# Side-chain changes in a minibinder against a bacterial solute-binding protein

This site asks a binder to satisfy two kinds of surface at once: a helix carrying acidic, basic and nonpolar side chains close together, and loops that expose backbone groups near aromatic residues. Polar groups that lose their water on binding need new partners, while nonpolar patches need a close fit. The target was a solute-binding protein family 3/N-terminal domain-containing protein from Alphaproteobacteria.

Target sequence, possibly a single domain of the protein: MNSRIAACLLVALSPLPAAAQQRPAVVSDEAFRVCGDPANMPFSNRDEGGFENKIAELIAAEVKLPLRYFWMPQGPGFVRNTLGTKLCDVIIGYASGADPVQNTNAYYKSAFVLVTKTGGPLDGVDRLSDERLKDKRIGLIAATPPSDYMLRYGLLPKAKSYPLIVDRRYDSPAEAMISDIVSGEIDAGILWGPNGGWFARQASAPLTVTALTHETNGPPMSFRITFGIRHGELEWKRRLNELIAGRQGEIDKILLGYGVPLLDDQDRPITKPRS

Starting minibinder, 94 residues: MKILKKKDKYATIELKLGDRKLYLSFFLSKKKDSLVVRIYEPGGSYPPSFREIKIKLEPDGSFELKSISNSDYTVEEIEEIIEVVKEVYRKYLA

Here is the predicted structure of the unmutated complex.
Amino acid sequence: MNSRIAACLLVALSPLPAAAQQRPAVVSDEAFRVCGDPANMPFSNRDEGGFENKIAELIAAEVKLPLRYFWMPQGPGFVRNTLGTKLCDVIIGYASGADPVQNTNAYYKSAFVLVTKTGGPLDGVDRLSDERLKDKRIGLIAATPPSDYMLRYGLLPKAKSYPLIVDRRYDSPAEAMISDIVSGEIDAGILWGPNGGWFARQASAPLTVTALTHETNGPPMSFRITFGIRHGELEWKRRLNELIAGRQGEIDKILLGYGVPLLDDQDRPITKPRS
Amino acid sequence: MKILKKKDKYATIELKLGDRKLYLSFFLSKKKDSLVVRIYEPGGSYPPSFREIKIKLEPDGSFELKSISNSDYTVEEIEEIIEVVKEVYRKYLA
């Protein structure tokens, strides 16, 4: 029982690959794990019917990993209670900013929109300073940037405010606002672009969706939307940026298919997929 | 702090608070006895929204914080915001 027993101790080579792999990234290599909202159409829902769900499917297919969701309603503490738990690795829609996430490159830009009846008296209105809006009944979502501009232009006295926070399983303020435009309860409505575009497309009458890109010197009315990830995950960020760049045309097709008003860096409409 | 707009009873600023970038809109009442500050933070929720601070302006020049909407700001962050609010009021709104 000589040198050959000592050769069996060469099993020590087992630790070599394991030691190099002992600190796997928190980011899963077994699944594409998305932090998702279970009830927030057109963005996302548990049935995976939203455009963020379709973008997630596209990315998961590209990286050849099964798609998994950690479901949580959006709201205060969303990042802490999703990315922070390390049960998911990416938020598909996060406006460019800073804390609490690290942003990827933007995959789209959109704006608040004015929604009006097509062919109606407000056709062609593209800014809140337009005199045709005076004395009109204009809908807005409470506690959002449009209210500052409506105050500035004297539009609040006849405004109809819709709630920001609701149980979205049962209520959609955006849908209610669109219904009120169609019925004539209000003359126009202001919505975040994806909401305005998608719900206007669902309406029983033709509606026009116009990006409000002329509002300046106040809170932003347009936002670059990114994937949100944990701070310090630089390789994950690089990989996601490559995936966005490589699939921008397909991402645009999904977004345009949901009626999302897309803007370039000069706030000009993007009406065809970028390549 | 960067001033984006000022006019009579209204101002808007861009503020960096640590690593956070905030937009503050200031609304001084007609009687100049109250001030509402709306804080917009890019990122997060859909649709983008604000938090609100309501301040009573006392005759002796002091600020009384009447309310702050539900927020995740620390005490230190609130204190820094209040100091900025005082500076903007004194310099541009008073």

All structures and outcomes described here were computed by a structure prediction model, and none was tested experimentally. Each step made one change to the running best and was compared with it.

## Step 1: Tyr23Val

Tyr23Val, in the binder's third strand, was predicted to be neutral. The tyrosine had rested against target Pro220, and valine lay against both Pro219 and Pro220. A small branched side chain apparently covered this nonpolar patch about as well as a ring. The starting design remained the running best.

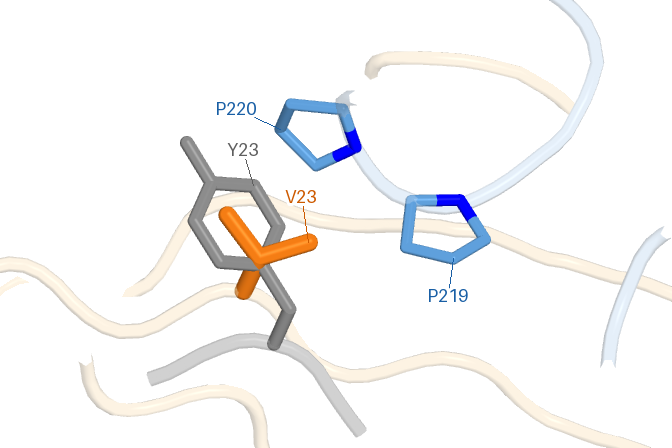
Tyr23Val beside target Pro219 and Pro220, with the old side chain in gray, the new one in orange and target residues in blue. These views use one predicted model apiece and draw its polar contacts as dashes; some don't hold up in repeat predictions, and the text doesn't count them.

## Step 2: Tyr10Gln

With Tyr10Gln, in the second strand, the design ranked about the same. A hydrogen bond to target Arg152 gave way to simple packing against it, and binder Lys5 now sat near that arginine's like charge. The hydrogen bond seemed dispensable at this stage, but the change was not kept.

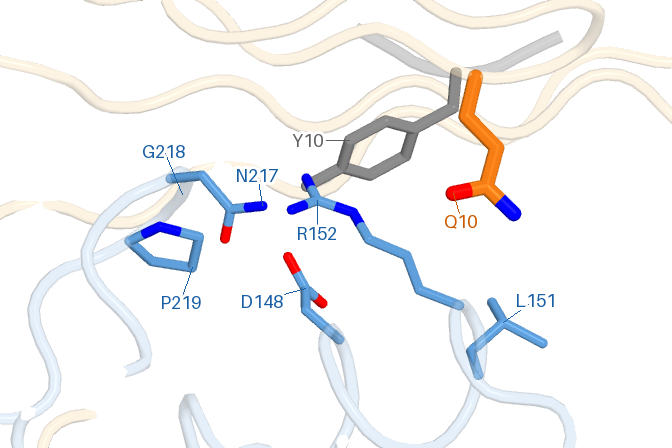
Tyr10Gln with target Asp148, Leu151, Arg152 and the loop from Asn217 to Pro219.

## Step 3: Tyr46His

The loop change Tyr46His was predicted to be beneficial and gave a new running best. Tyrosine had packed against target Phe43, Gly93 and Ile225 and hydrogen-bonded to the Gly93 backbone, whereas histidine only grazed target Asn40 and Arg168. The binder also shifted, bringing its Ser45 onto target Phe43 and taking its Pro47 off target Leu164.

These contacts did not explain the gain. The smaller ring may have allowed a better overall placement.

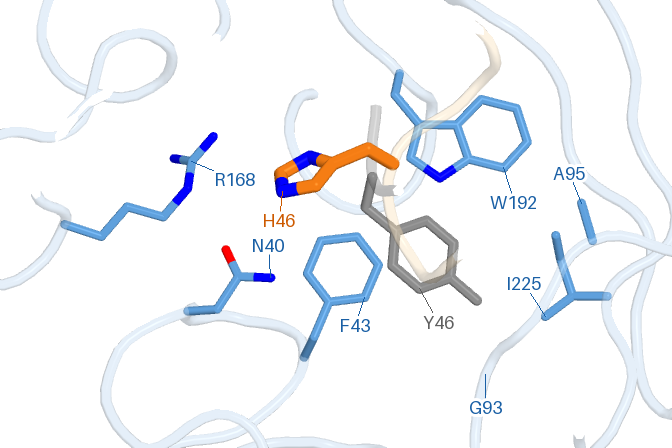
Tyr46His among target Asn40, Phe43, Gly93, Arg168 and Ile225.

## Step 4: Phe50Met

Predicted affinity fell sharply with Phe50Met, in the fifth strand, and the change was discarded. Phenylalanine had packed against target Ala143 while the two residues shared a backbone hydrogen bond. The methionine variant could not be placed reliably on the target, so its contacts were unknown. Since methionine offers the same backbone groups, the rigid ring may have been what held this strand in position to pair.

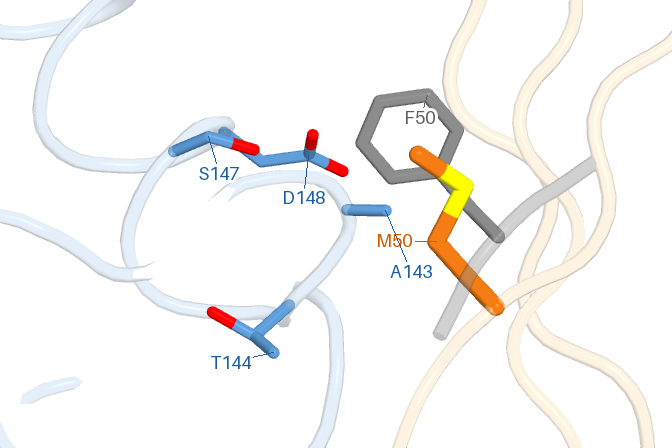
Phe50Met near target Ala143, Thr144, Ser147 and Asp148.

## Step 5: Lys5Ala

Lys5Ala, in the first strand, ranked higher and was carried forward. Lysine had lain against target Asn217, while alanine made only glancing contact with Asn217 and Arg152. Binder Ser45 also lost its packing on target Phe43. With no added packing to account for the gain, a plausible cause was the removal of a positive charge near Arg152, a proximity seen in step 2.

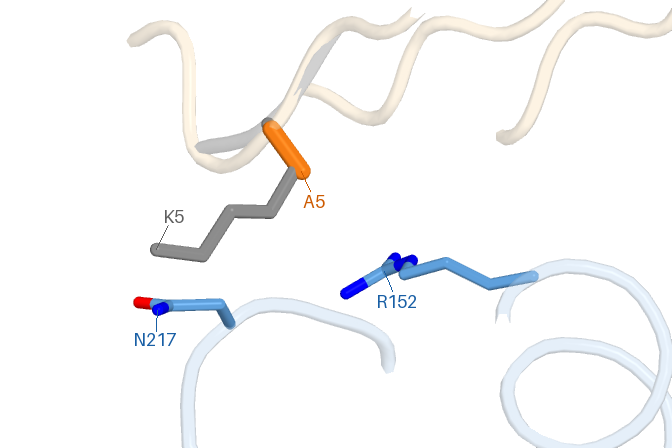
Lys5Ala by target Arg152 and Asn217, with the earlier binder overlaid on the new pose.

## Step 6: Leu4Val

Leu4Val, also in the first strand, left predicted affinity essentially unchanged and was not adopted. Leucine had only brushed target Gly218, and valine was similarly marginal against Thr216 and Gly218. Neither side chain appeared to contribute much to the interface.

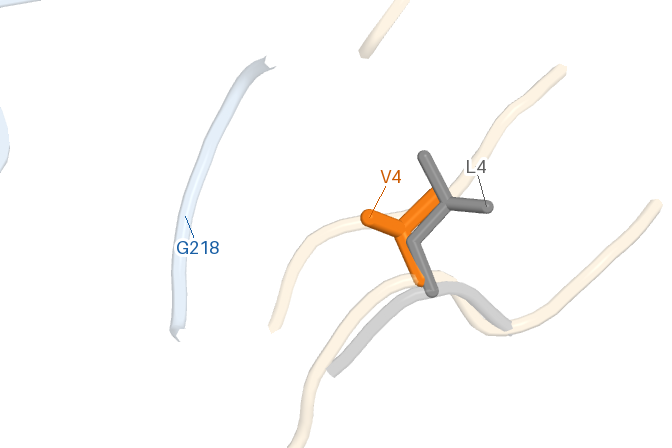
Leu4Val near target Gly218, with the earlier binder overlaid on the new pose.

## Step 7: Thr12Ser

The second-strand change Thr12Ser was predicted to be neutral, so threonine stayed. It had hydrogen-bonded to target Arg152 and packed against Gly218, whereas serine scarcely reached Gly218 and Pro219. Elsewhere, binder Arg20 came to rest against target Asp99. Either the threonine's contacts were worth little or the new one offset their loss.

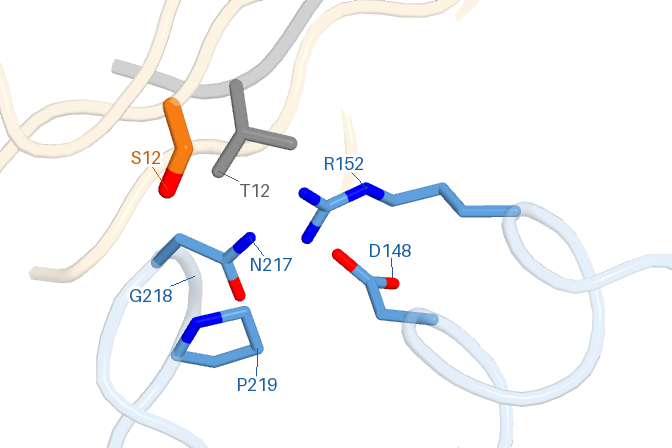
Thr12Ser with target Asp148, Arg152, Asn217, Gly218 and Pro219.

## Step 8: Gly44Ile

The modelled interaction was about as strong after the loop change Gly44Ile, and the running best stood. Glycine had formed a backbone hydrogen bond with target Ala95. Isoleucine instead nestled against target Gln74, Phe78, Ile91 and Tyr94, and binder Ser45 returned to target Phe43. The added nonpolar burial may have been cancelled by losing the hydrogen bond and glycine's conformational freedom.

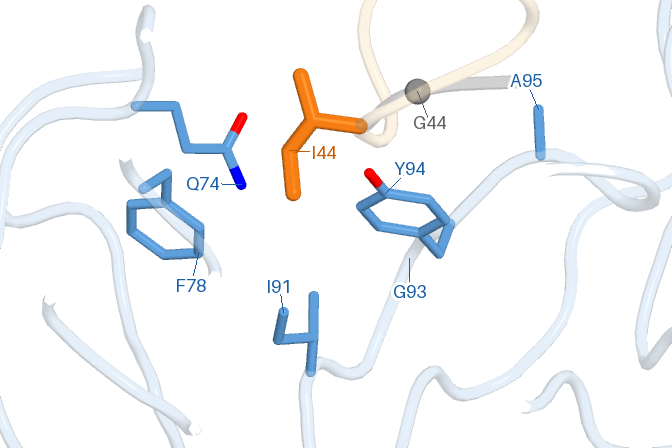
Gly44Ile among target Gln74, Phe78, Ile91, Gly93, Tyr94 and Ala95.

## Step 9: Ser49Gly

Ser49Gly, in the fifth strand, was predicted to be deleterious and was dropped. Both residues made only faint contact with target Ala143 and Leu164, so contacts offered no explanation. Glycine is a poor strand former and may have loosened the backbone next to binder Phe50.

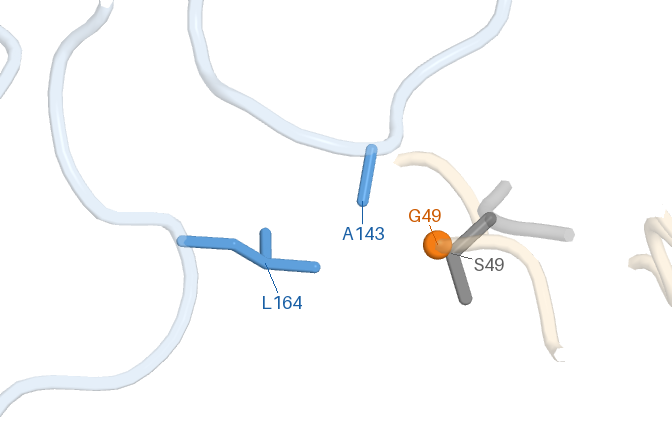
Ser49Gly beside target Ala143 and Leu164.

## Step 10: Phe27Tyr

The design carrying Phe27Tyr, in the third strand, was predicted to bind worse and was set aside. Phenylalanine had packed against Asp148 and Leu151 on the target helix. Tyrosine kept that packing, reached Arg152 and added a hydrogen bond to Asp148.

That bond may not have repaid the cost of stripping water from the hydroxyl, especially as Asp148 already had partners in binder Ser25, Arg38 and Tyr40.

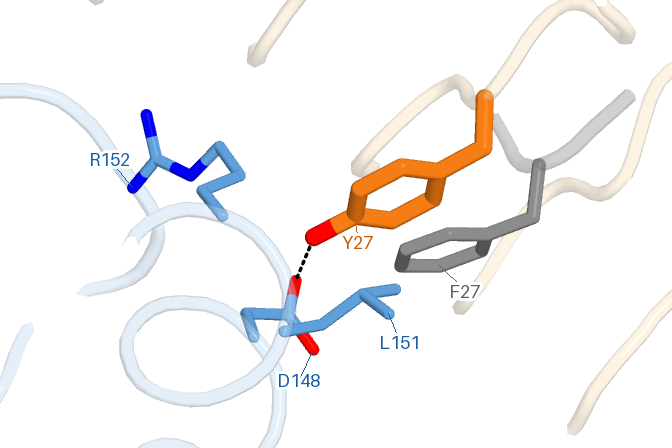
Phe27Tyr against target Asp148, Leu151 and Arg152.

## Step 11: Lys7Glu

Predicted affinity rose with Lys7Glu, a charge reversal in the first strand that joined the running best. Lysine had made no lasting contact with the target, but glutamate formed a salt bridge with Arg152 and a hydrogen bond to Asn217. Nearby, binder Tyr10 gained hydrogen bonds to target Asp148 and Arg152, while binder Thr12 lost its bond to Arg152. Together with Lys5Ala, this suggested that the strand facing Arg152 benefited from a less positive charge.

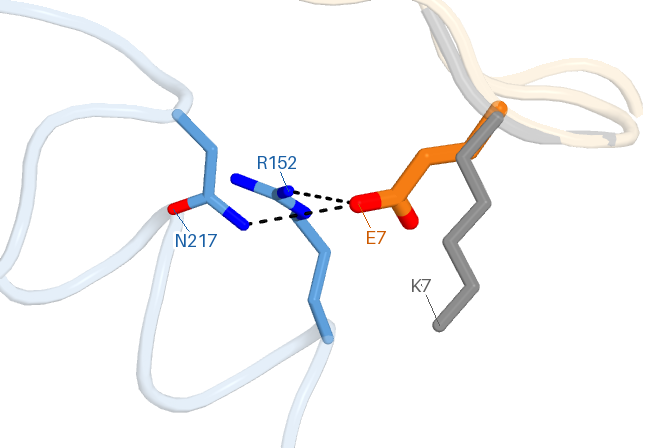
Lys7Glu by target Arg152 and Asn217, with the earlier binder overlaid on the new pose.

## Step 12: Asp19Arg

Asp19Arg, a charge reversal in a loop, made the modelled interaction stronger and was retained. The aspartate had sat near the like charge of target Asp99. Arginine packed against Asp99 and His231 and hydrogen-bonded to His231, and binder Ser45 gained a backbone hydrogen bond to target Gln74. No salt bridge appeared, so relief of repulsion and the new contacts were the likely contributors, though this step could not separate them.

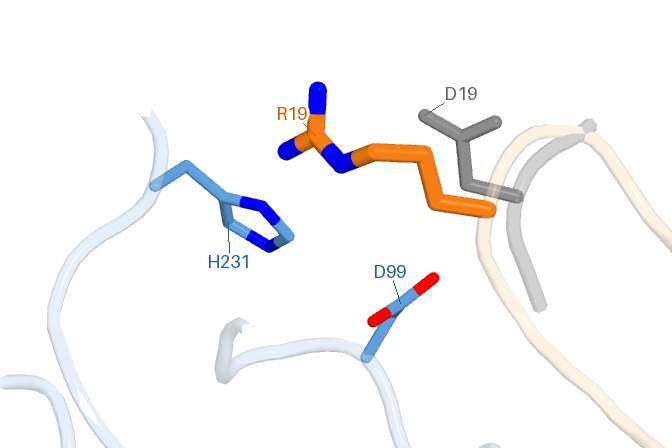
Asp19Arg with target Asp99 and His231.

## Step 13: Asn70Glu

Asn70Glu, in another loop, ranked level with the running best and was left out. Neither residue made steady contact with the target, which suggested that the added charge had no partner within reach.

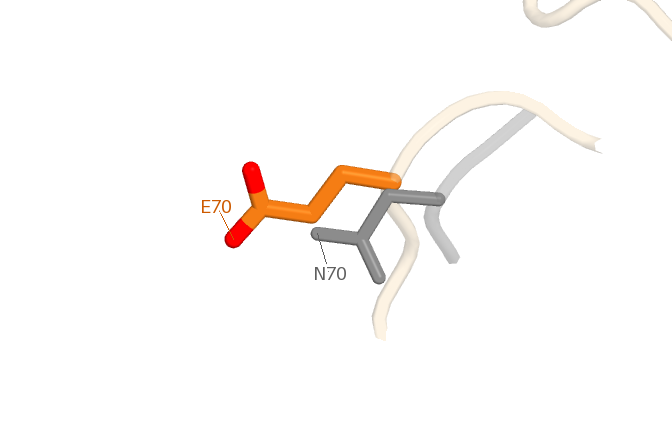
Asn70Glu, with no target residue near enough to be drawn.

## Step 14: Arg38Leu

Arg38Leu, in the fourth strand, weakened the modelled interaction and was rejected. Arginine had formed a salt bridge with target Asp148 and a hydrogen bond to Ser147, whereas leucine found no stable contact.

The losses spread further. Binder Tyr40 gave up its packing and hydrogen bond with Asp148, and binder Lys21 lost its backbone pairing with target Gly97, although binder Tyr10 gained packing on Asp148. The arginine probably helped organize the surrounding polar network.

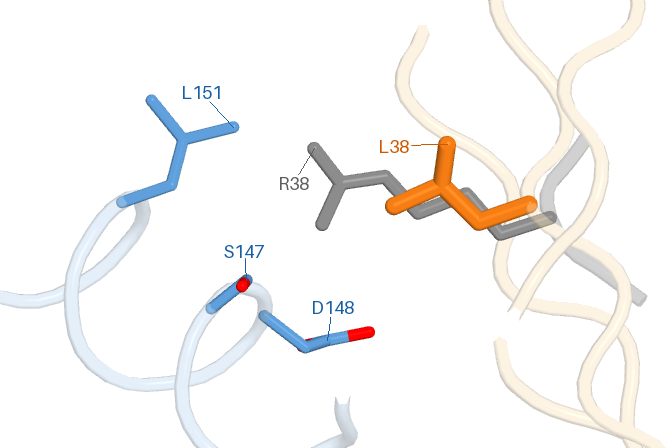
Arg38Leu near target Ser147, Asp148 and Leu151.

## Lys5Ala, Lys7Glu, Asp19Arg and Tyr46His together

The best design overall emerged from step 12. It carried these four changes and ranked far higher than the start.

Final sequence: MKILAKEDKYATIELKLGRRKLYLSFFLSKKKDSLVVRIYEPGGSHPPSFREIKIKLEPDGSFELKSISNSDYTVEEIEEIIEVVKEVYRKYLA

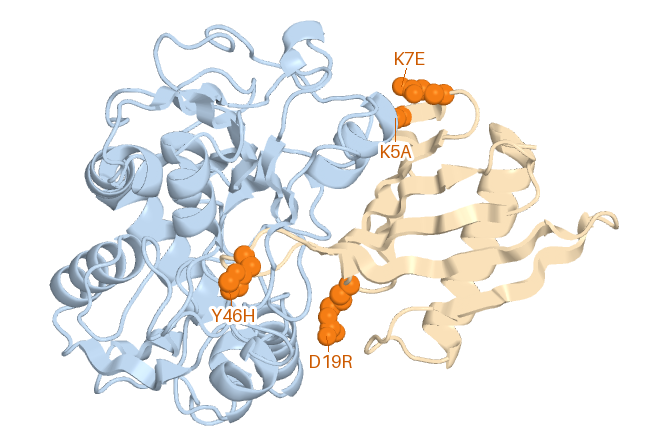
The whole final complex, with the target in pale blue, the binder in pale orange and the side chains changed from the start as orange spheres.

The predictions favored charges matched to their local surroundings on the target: binder Arg38 against Ser147 and Asp148, binder Glu7 against Arg152, and binder Arg19 beside Asp99 and His231. They preferred alanine to lysine at binder position 5, and phenylalanine over the alternatives tried at position 27, on the target helix, and position 50, against target Ala143. Histidine was favored over tyrosine at position 46, where it ultimately hydrogen-bonded to target Arg168.

Binder Ser25 and Tyr40 also bonded to target Asp148, and binder Pro47 and Pro48 covered target Phe112, Trp192 and Phe223, but none of these was varied. Binder positions 4, 10, 12, 23, 44 and 70 each tolerated the one substitution tried.

The predictions argued against placing like charges near target Arg152 or Asp99, putting leucine at binder position 38, adding a hydroxyl at 27 or introducing glycine at 49. Above all, they disfavored trading the aromatic ring at position 50 for a flexible methionine.